# Substitutions in a minibinder against ComR

The target is the HTH-type transcriptional repressor ComR from Vibrio.

Target sequence: MRVAEFDREKVLCAAMNAFVDKGYNKTSMQDLKQATGLHPGSIYCAFGNKRGLLLAALEHYAQESRQKFENCFDAQPTIREGFRCYFELLLLSCEHQSDCLMQKALSDMHRQDNEMESHICQLLSDWQALITEKIISGQQCGEISSDQTAKMLSQYLVMSIFGLRSYSHLSSEPDVLRGLVDRVLSVLE

Starting binder sequence: MSDLSKEERNERAKEIARRYARRRRELAENGEDTAETYRELAEQFRREMSEIDPWARYYFGFFF

The predicted pose of the binder on its target:
């Protein structure tokens, strides 16, 4: 087997752009050849098939997104300020109006490919676990009340993040969205 | 794409994220937070991130 001679990050990004722009089901291997610059044989060798390429792109994205989440906390003096940084940047992404990558992938797989849907759900669950870990840290150092479990608080934050993104399409008024973020984060008091 | 190492790219991304989160809060504190100013800020953020991160299109779009 030949060693892959391509920039993996660039290839996965190009593939994801094609999947998002055209839809996973409508993206052909020829579309992927055109987007990535790789012949289908190279794609099959490195990733197995179109499905394997999507999963690899989502896993790469999840890994990079995990780092960006952690960066919010590295830059702030407290756990609570880390969460505010994260939510401010989430609101900034909503105002750009790009589709949520993971929600789009989940929608494309819903009732189409149960195993792939399960993989995507696991990636989302892993993300929620990171939020839980930060809440635990905040509770241990006294920044966050222990009146509720970290798991319950993280579930609430995740639900709220989904809701904020959906709601931003209904209302783009900045003071409304800021007020909602303030309300959401007040549960960490 | 830049020639930055992965560590250098991450430090640049961290600084960019911090700066734009601060700018967003400052707009709100100064009463300058309109749909237009936030949209302009979001576009500047995406443009600056795209100089160092090929996935900038999806910044925080993964998990919102």
């Amino acid at each position: 087997m030949r060693v892959a001679e391509f920039d993996r990050e660039k290839v996965l990004c190009a593939a994801m752009n094609a999947f998002v722009d055209k839809g996973y089901n409508k993206t052909s291997m020829q579309d992927l050849k055109q987007a990535t610059g790789l012949h289908p044989g190279s794609i099959y060798c490195a990733f197995g098939n179109k499905r394997g390429l999507l999963l690899a792109a989502l896993e790469h994205y999840a890994q990079e997104s995990r780092q960006k989440f952690e960066n919010c906390f590295d830059a702030q003096p407290t756990i609570r300020e880390g969460f505010r940084c994260y939510f401010e940047l989430l609101l900034l992404s909503c105002e750009h109006q790009s589709d949520c990558l993971m929600q789009k992938a989940l929608s494309d797989m819903h009732r189409q490919d149960n195993e792939m849907e399960s993989h995507i759900c696991q990636l989302l669950s892993d993300w929620q676990a990171l939020i839980t870990e930060k809440i635990i840290s905040g509770q241990q150092c006294g920044e966050i009340s222990s009146d509720q479990t970290a798991k319950m608080l993280s579930q609430y934050l995740v639900m709220s993040i989904f809701g904020l993104r959906s709601y931003s399409h209904l209302s783009s008024e900045p003071d409304v969205l800021r007020g909602l973020v303030d309300r959401v984060l007040s549960v960490l008091e | 794409m830049s020639d930055l190492s992965k560590e250098e790219r991450n430090e640049r991304a961290k600084e960019i994220a911090r700066r734009y989160a601060r700018r967003r809060r400052e707009l709100a504190e100064n009463g300058e937070d309109t749909a237009e100013t936030y949209r302009e800020l979001a576009e500047q953020f995406r443009r600056e991130m795209s100089e160092i991160d090929p996935w900038a299109r999806y910044y925080f779009g993964f998990f919102f």

All structures and binding outcomes described here are computed predictions, not measurements.

## Trial 1: Y58H

Binder Y58, in helix 3, packs against target M16, V20, Y61 and L101 and hydrogen-bonds to N17 and Y61. Histidine here is predicted to diminish binding, and the starting design remains the current lead. The variant has no reliable pose, but a smaller, more polar ring probably suits this largely nonpolar patch less well.

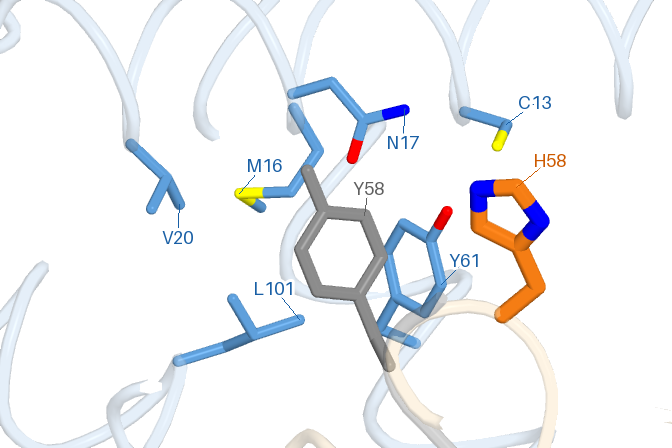
Y58H near target M16, N17, V20, Y61 and L101, with the old side chain gray, the new one orange and target residues blue. Each close-up shows one of several predicted models, with close polar atoms joined by dashes; a bond that most other predictions lack is treated as absent in the text.

## Trial 2: R24E + R46S + W55E

Binder R24 forms a salt bridge with target E88, R46 hydrogen-bonds to target H96, and W55 lies against target L12, C13, M16, H60 and Y61, among others. The modelled interface deteriorates sharply, and the set is discarded. No dependable pose emerges. Charge repulsion at position 24 and the loss of a large ring at 55 are both plausible causes.

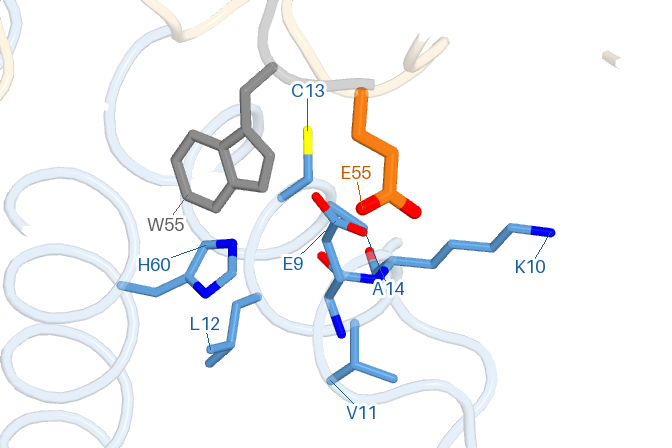
W55E overlaid on the earlier pose, near target E9, L12, C13 and H60.

## Trial 3: K14A + R18L + Y58E

In helix 1, binder K14 pairs with target D74 and R18 rests on target A75; Y58 occupies the patch around target M16 and V20. Together the substitutions are predicted to diminish binding, so none is kept. The variant cannot be placed with confidence. It removes a salt bridge and puts a charge in place of a packed ring, and either could be costly.

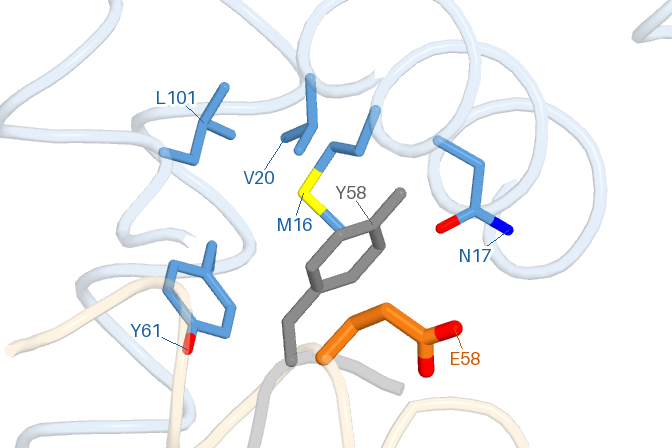
Y58E with target M16, N17, V20, Y61 and L101.

## Trial 4: F64P

The binder's last residue, F64, contacts target C100, Q103, W127, I161, F162 and R165. With proline the modelled interface improves, and this variant becomes the current lead. P64 packs on target W127 and makes a backbone hydrogen bond to it, while binder Y59 and G61 gain backbone bonds to target S93 and R165. A compact, rigid terminus may help the tail settle where its backbone can bond.

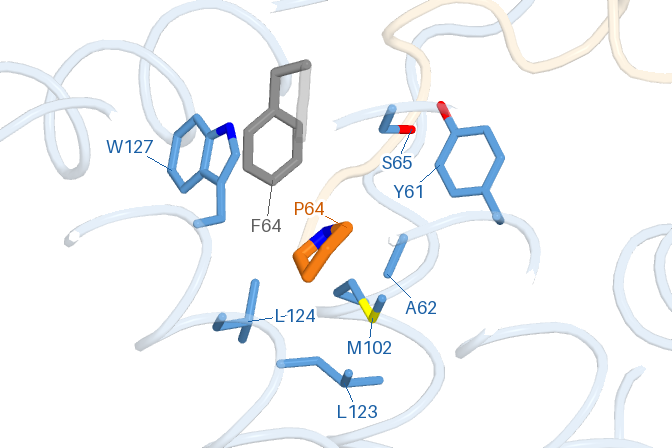
F64P beside target M102, L124 and W127, with the old binder overlaid on the new pose.

## Trial 5: A17Q + P54Y + F62I

Binder A17 touches target L89, P54 touches target E9, and F62 in the tail packs on target Y61, C100, L101 and M102. The combination is predicted to boost binding and is carried forward.

Q17 retains target L89 and adds hydrogen bonds to N71 and the K68 backbone. Y54 spreads across target D7, E9, K10 and C13, hydrogen-bonding to D7, while I62 moves to target K68. Longer side chains at 17 and 54 appear to reach unused surface, though this trial cannot apportion the credit.

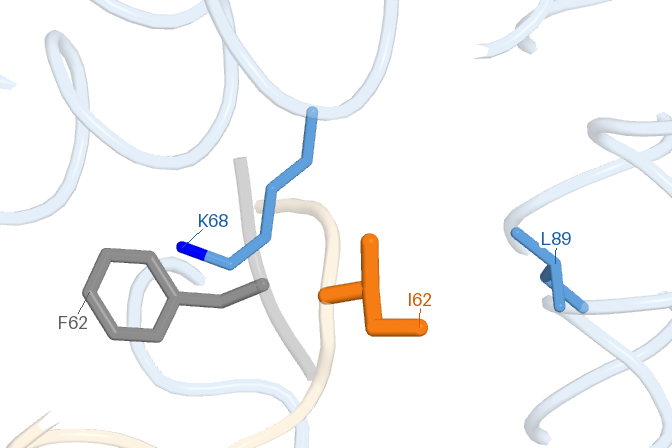
F62I beside target K68 and L89, with the old binder overlaid on the new pose.

## Trial 6: R46F

Binder R46, in helix 2, now simply packs against target H96. Phenylalanine improves the modelled interface and joins the current lead. F46 covers both S93 and H96 of the target, and binder P64 gains backbone hydrogen bonds with target L101 and M102. A flat ring probably fits beside the histidine better than a flexible, charged chain.

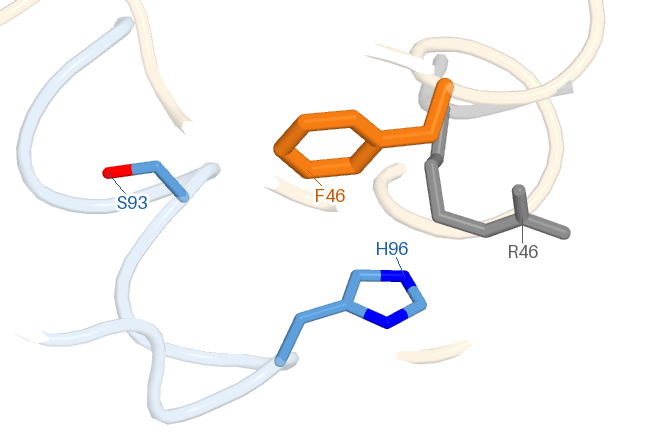
R46F with target S93 and H96.

## Trial 7: R24W + F63A + P64Q

Binder R24 pairs with target E88, F63 packs on target Y86, L89 and L90, and P64 sits against target M102, L124 and W127. Predicted binding falls steeply, and the current lead stands. The pose shifts: W24 packs on target E88 without a salt bridge, A63 touches only target F162, and Q64 merely grazes its neighbors. Lost charge pairing, hydrophobic bulk and tail rigidity may all contribute.

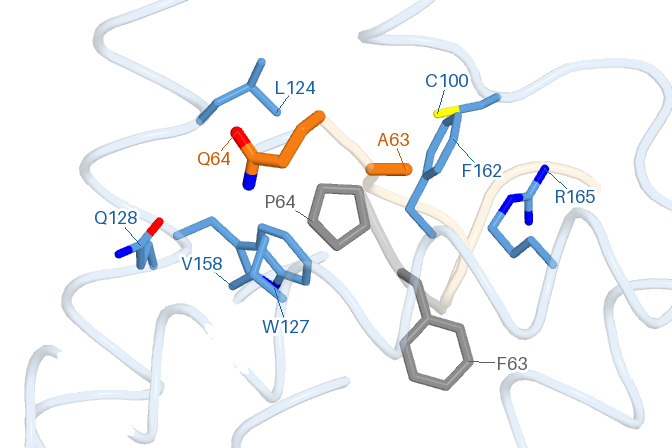
F63A + P64Q near target L124, W127 and F162, with the old binder overlaid on the new pose.

## Trial 8: F45I

Binder F45, in helix 2, packs against target L89 and L92. Isoleucine is predicted to diminish binding greatly and is rejected. I45 makes no lasting contact, and the binder shifts. Hydrophobicity alone seems insufficient, since the shorter, branched side chain apparently cannot reach the leucines.

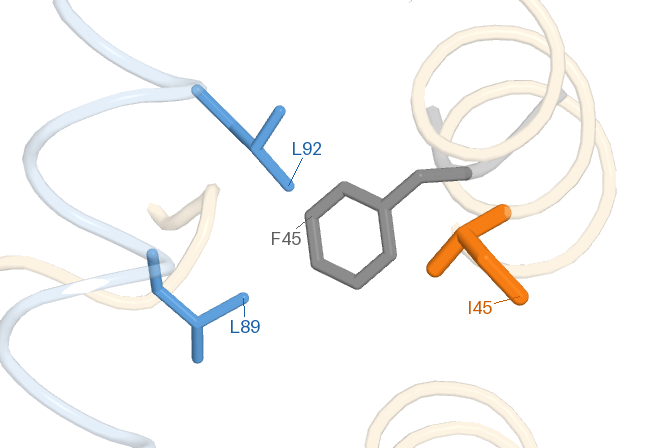
F45I with target L89 and L92.

## Trial 9: R9K + R24K + Y58F

Binder R9 and R24 form salt bridges with target E9 and E88, respectively, and Y58 now lies on target C13, A14 and N17. The modelled interface deteriorates severely, so all three are dropped. No trustworthy pose is available to explain why. Conservative substitutions still alter reach and hydrogen bonding, and their effects may accumulate.

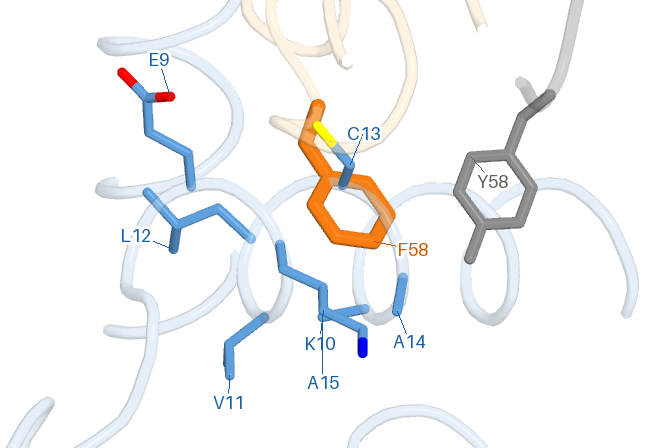
Y58F overlaid on the earlier pose, near target K10, C13 and A14.

## Trial 10: I62L

Binder I62 packs on target K68, Y86 and L89. Leucine leaves predicted binding essentially unchanged, and isoleucine stays. L62 lies instead against target Y61, S65, M102, L124 and W127, suggesting that the tail has more than one comparable way to bury an aliphatic side chain.

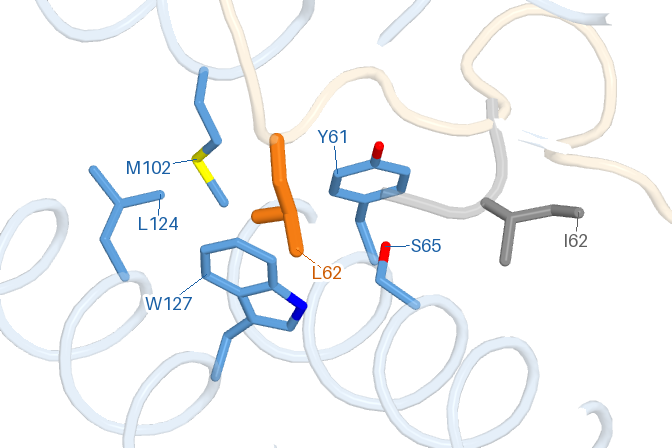
I62L beside target Y61, M102 and W127, with the old binder overlaid on the new pose.

## Trial 11: E43Y

Binder E43, in helix 2, only brushes target H96. With tyrosine the modelled interface deteriorates markedly, and the current lead is retained. Y43 finds no steady partner, and the pose shifts. The direct contacts do not explain so large a loss.

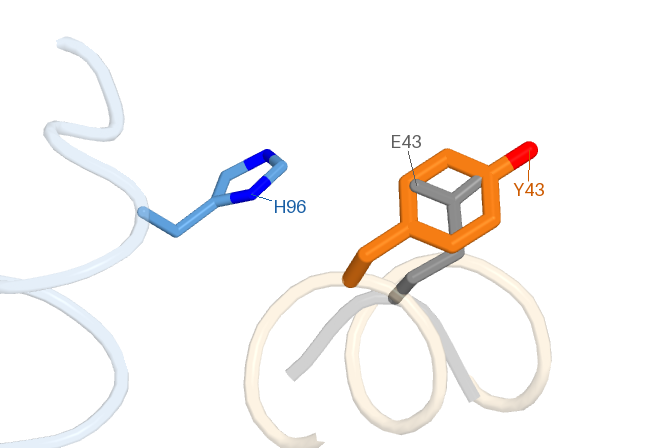
E43Y with target H96.

## Trial 12: Y54P

Binder Y54 covers target D7, E9, K10 and C13 and hydrogen-bonds to D7. Restoring the original proline is predicted to diminish binding greatly, so tyrosine remains. P54 reaches only target E9, and the binder moves. This reversion isolates one substitution from trial 5 and indicates that the current lead depends on the tyrosine, probably for both packing and hydrogen bonding.

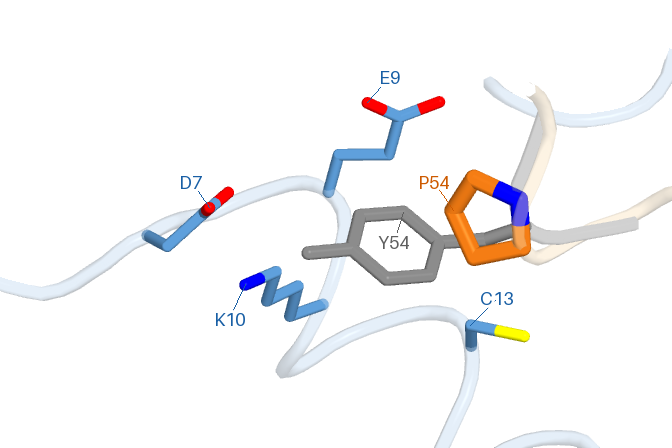
Y54P with target D7, E9, K10 and C13.

## Trial 13: Y59F

Binder Y59, at the start of the tail, packs on target H96 and makes a backbone hydrogen bond to target S98. Predicted binding declines with phenylalanine, which is not adopted. F59 lies against target K68 instead. The hydroxyl may favor the earlier arrangement, though its removal does not directly account for a lost backbone bond.

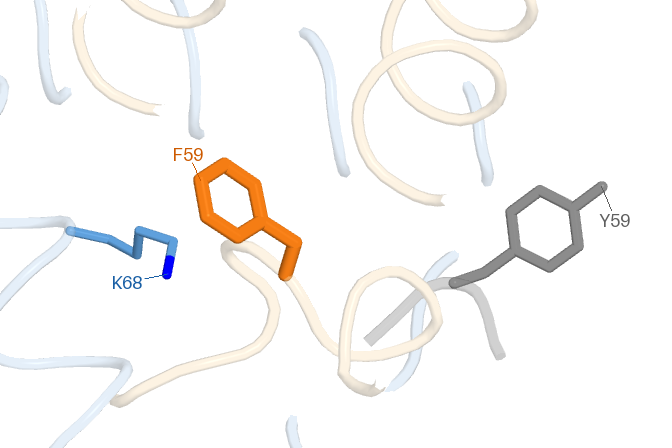
Y59F beside target K68, with the old binder overlaid on the new pose.

## Trial 14: F45Y + W55I + P64Y

Binder F45 rests on target L89 and L92. W55 contacts target C13, M16, H60, Y61 and E64, with a hydrogen bond to H60, and P64 bonds to the backbone of target L101 and M102. The modelled interface deteriorates substantially, leaving the current lead in place.

Y45 preserves both leucine contacts, but I55 keeps only target Y61 and E64, and Y64 packs broadly without the backbone bonds. Positions 55 and 64 are thus the likelier culprits, although neither is isolated.

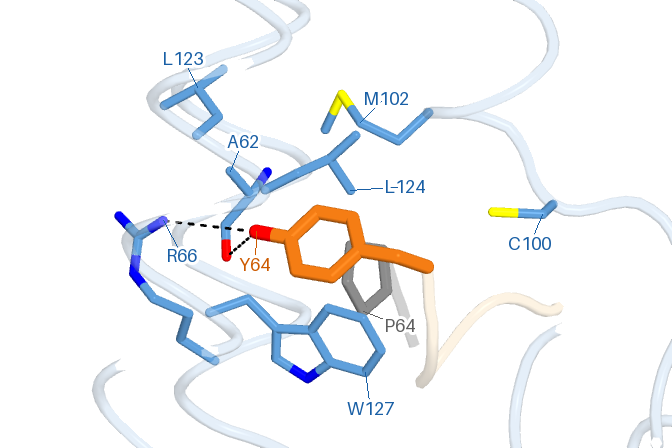
P64Y with target A62, M102, L124 and W127.

## Trial 15: R25E

Binder R25, in helix 1, forms a salt bridge with target E81 and packs on target E88 and the like-charged R84. Reversing its charge is predicted to diminish binding, and arginine is kept. E25 still touches both packing partners but loses the bridge and brings a negative charge close to target E88. On balance, this patch appears to prefer a cation.

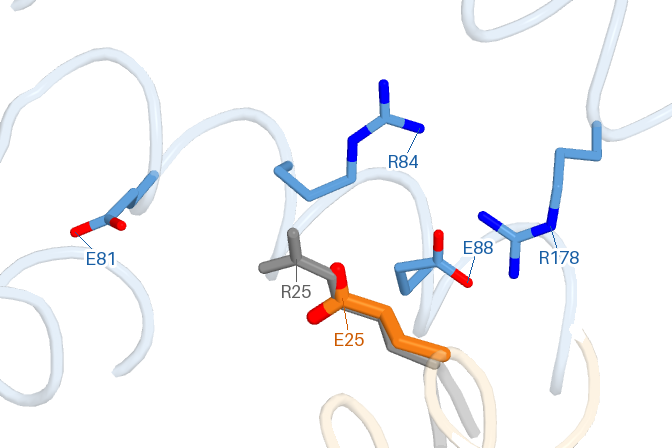
R25E with target E81, R84 and E88.

## Trial 16: A21G

Binder A21, in helix 1, sits against target C85 and L89. Glycine causes a large drop in predicted binding and is set aside. G21 scarcely reaches target Q76, the pose shifts, and binder Q17 loses its hydrogen bonds to target K68 and N71. The alanine methyl probably both seats the helix and stabilizes it.

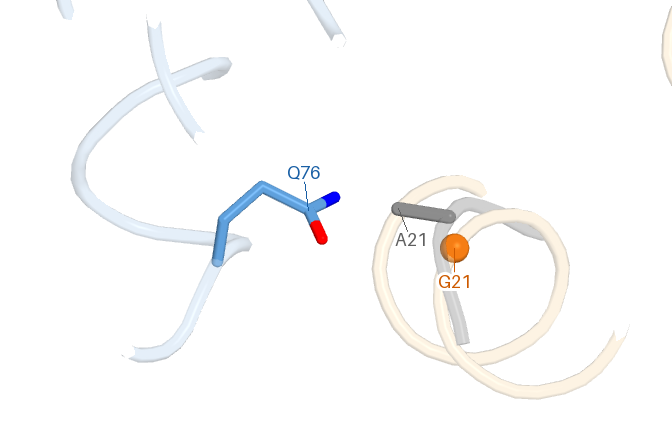
A21G beside target Q76, with the old binder overlaid on the new pose.

## Trial 17: W55P

Binder W55, in helix 3, spans target C13, M16, H60, Y61 and E64. With proline the modelled interface deteriorates drastically, and tryptophan stays. No credible pose is found. Like glutamate and isoleucine earlier, proline lacks the indole's broad face and hydrogen-bond donor, and it may also distort the helix.

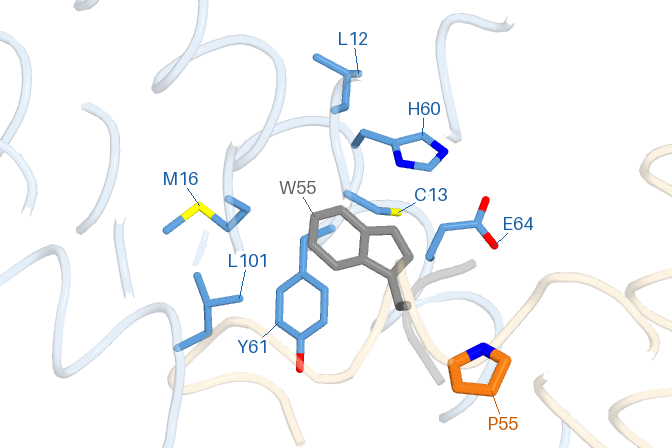
W55P overlaid on the earlier pose, near target C13, M16, H60 and Y61.

## The final design

The best design is the one reached in trial 6, carrying A17Q + R46F + P54Y + F62I + F64P. It is predicted to bind far better than the starting design, with a confidently modelled interface.

Final binder sequence: MSDLSKEERNERAKEIQRRYARRRRELAENGEDTAETYRELAEQFFREMSEIDYWARYYFGIFP

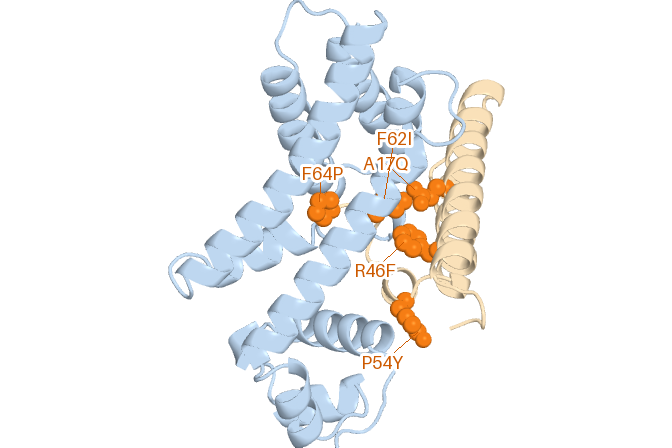
The final complex, with the target pale blue, the binder pale orange and side chains that differ from the start as orange spheres.

## What ComR favors in a binder

The predictions favor aromatic side chains at two sites. In binder helix 3, Y54, W55 and Y58 cover the target surface around D7, C13, N17 and H60, with the first two also forming hydrogen bonds. In binder helix 2, F45 reaches target L89 and L92, while F46 lies against target S93 and H96.

Along binder helix 1, they favor alanine at 21 against target C85 and L89, and arginine at 25 near target E81. Binder Q17 and the salt bridges from R9, K14 and R24 also feature in the best model, though none is tested alone. In the tail, the preferred residues are tyrosine at 59, isoleucine or leucine at 62, and proline at 64 beside target W127.

The changes to avoid, by these predictions, are shrinking the aromatic anchors, placing glycine at 21 or an acid at 25, and removing the hydroxyl at 59. Tyrosine at the peripheral position 43 is also disfavored, for reasons the contacts leave open.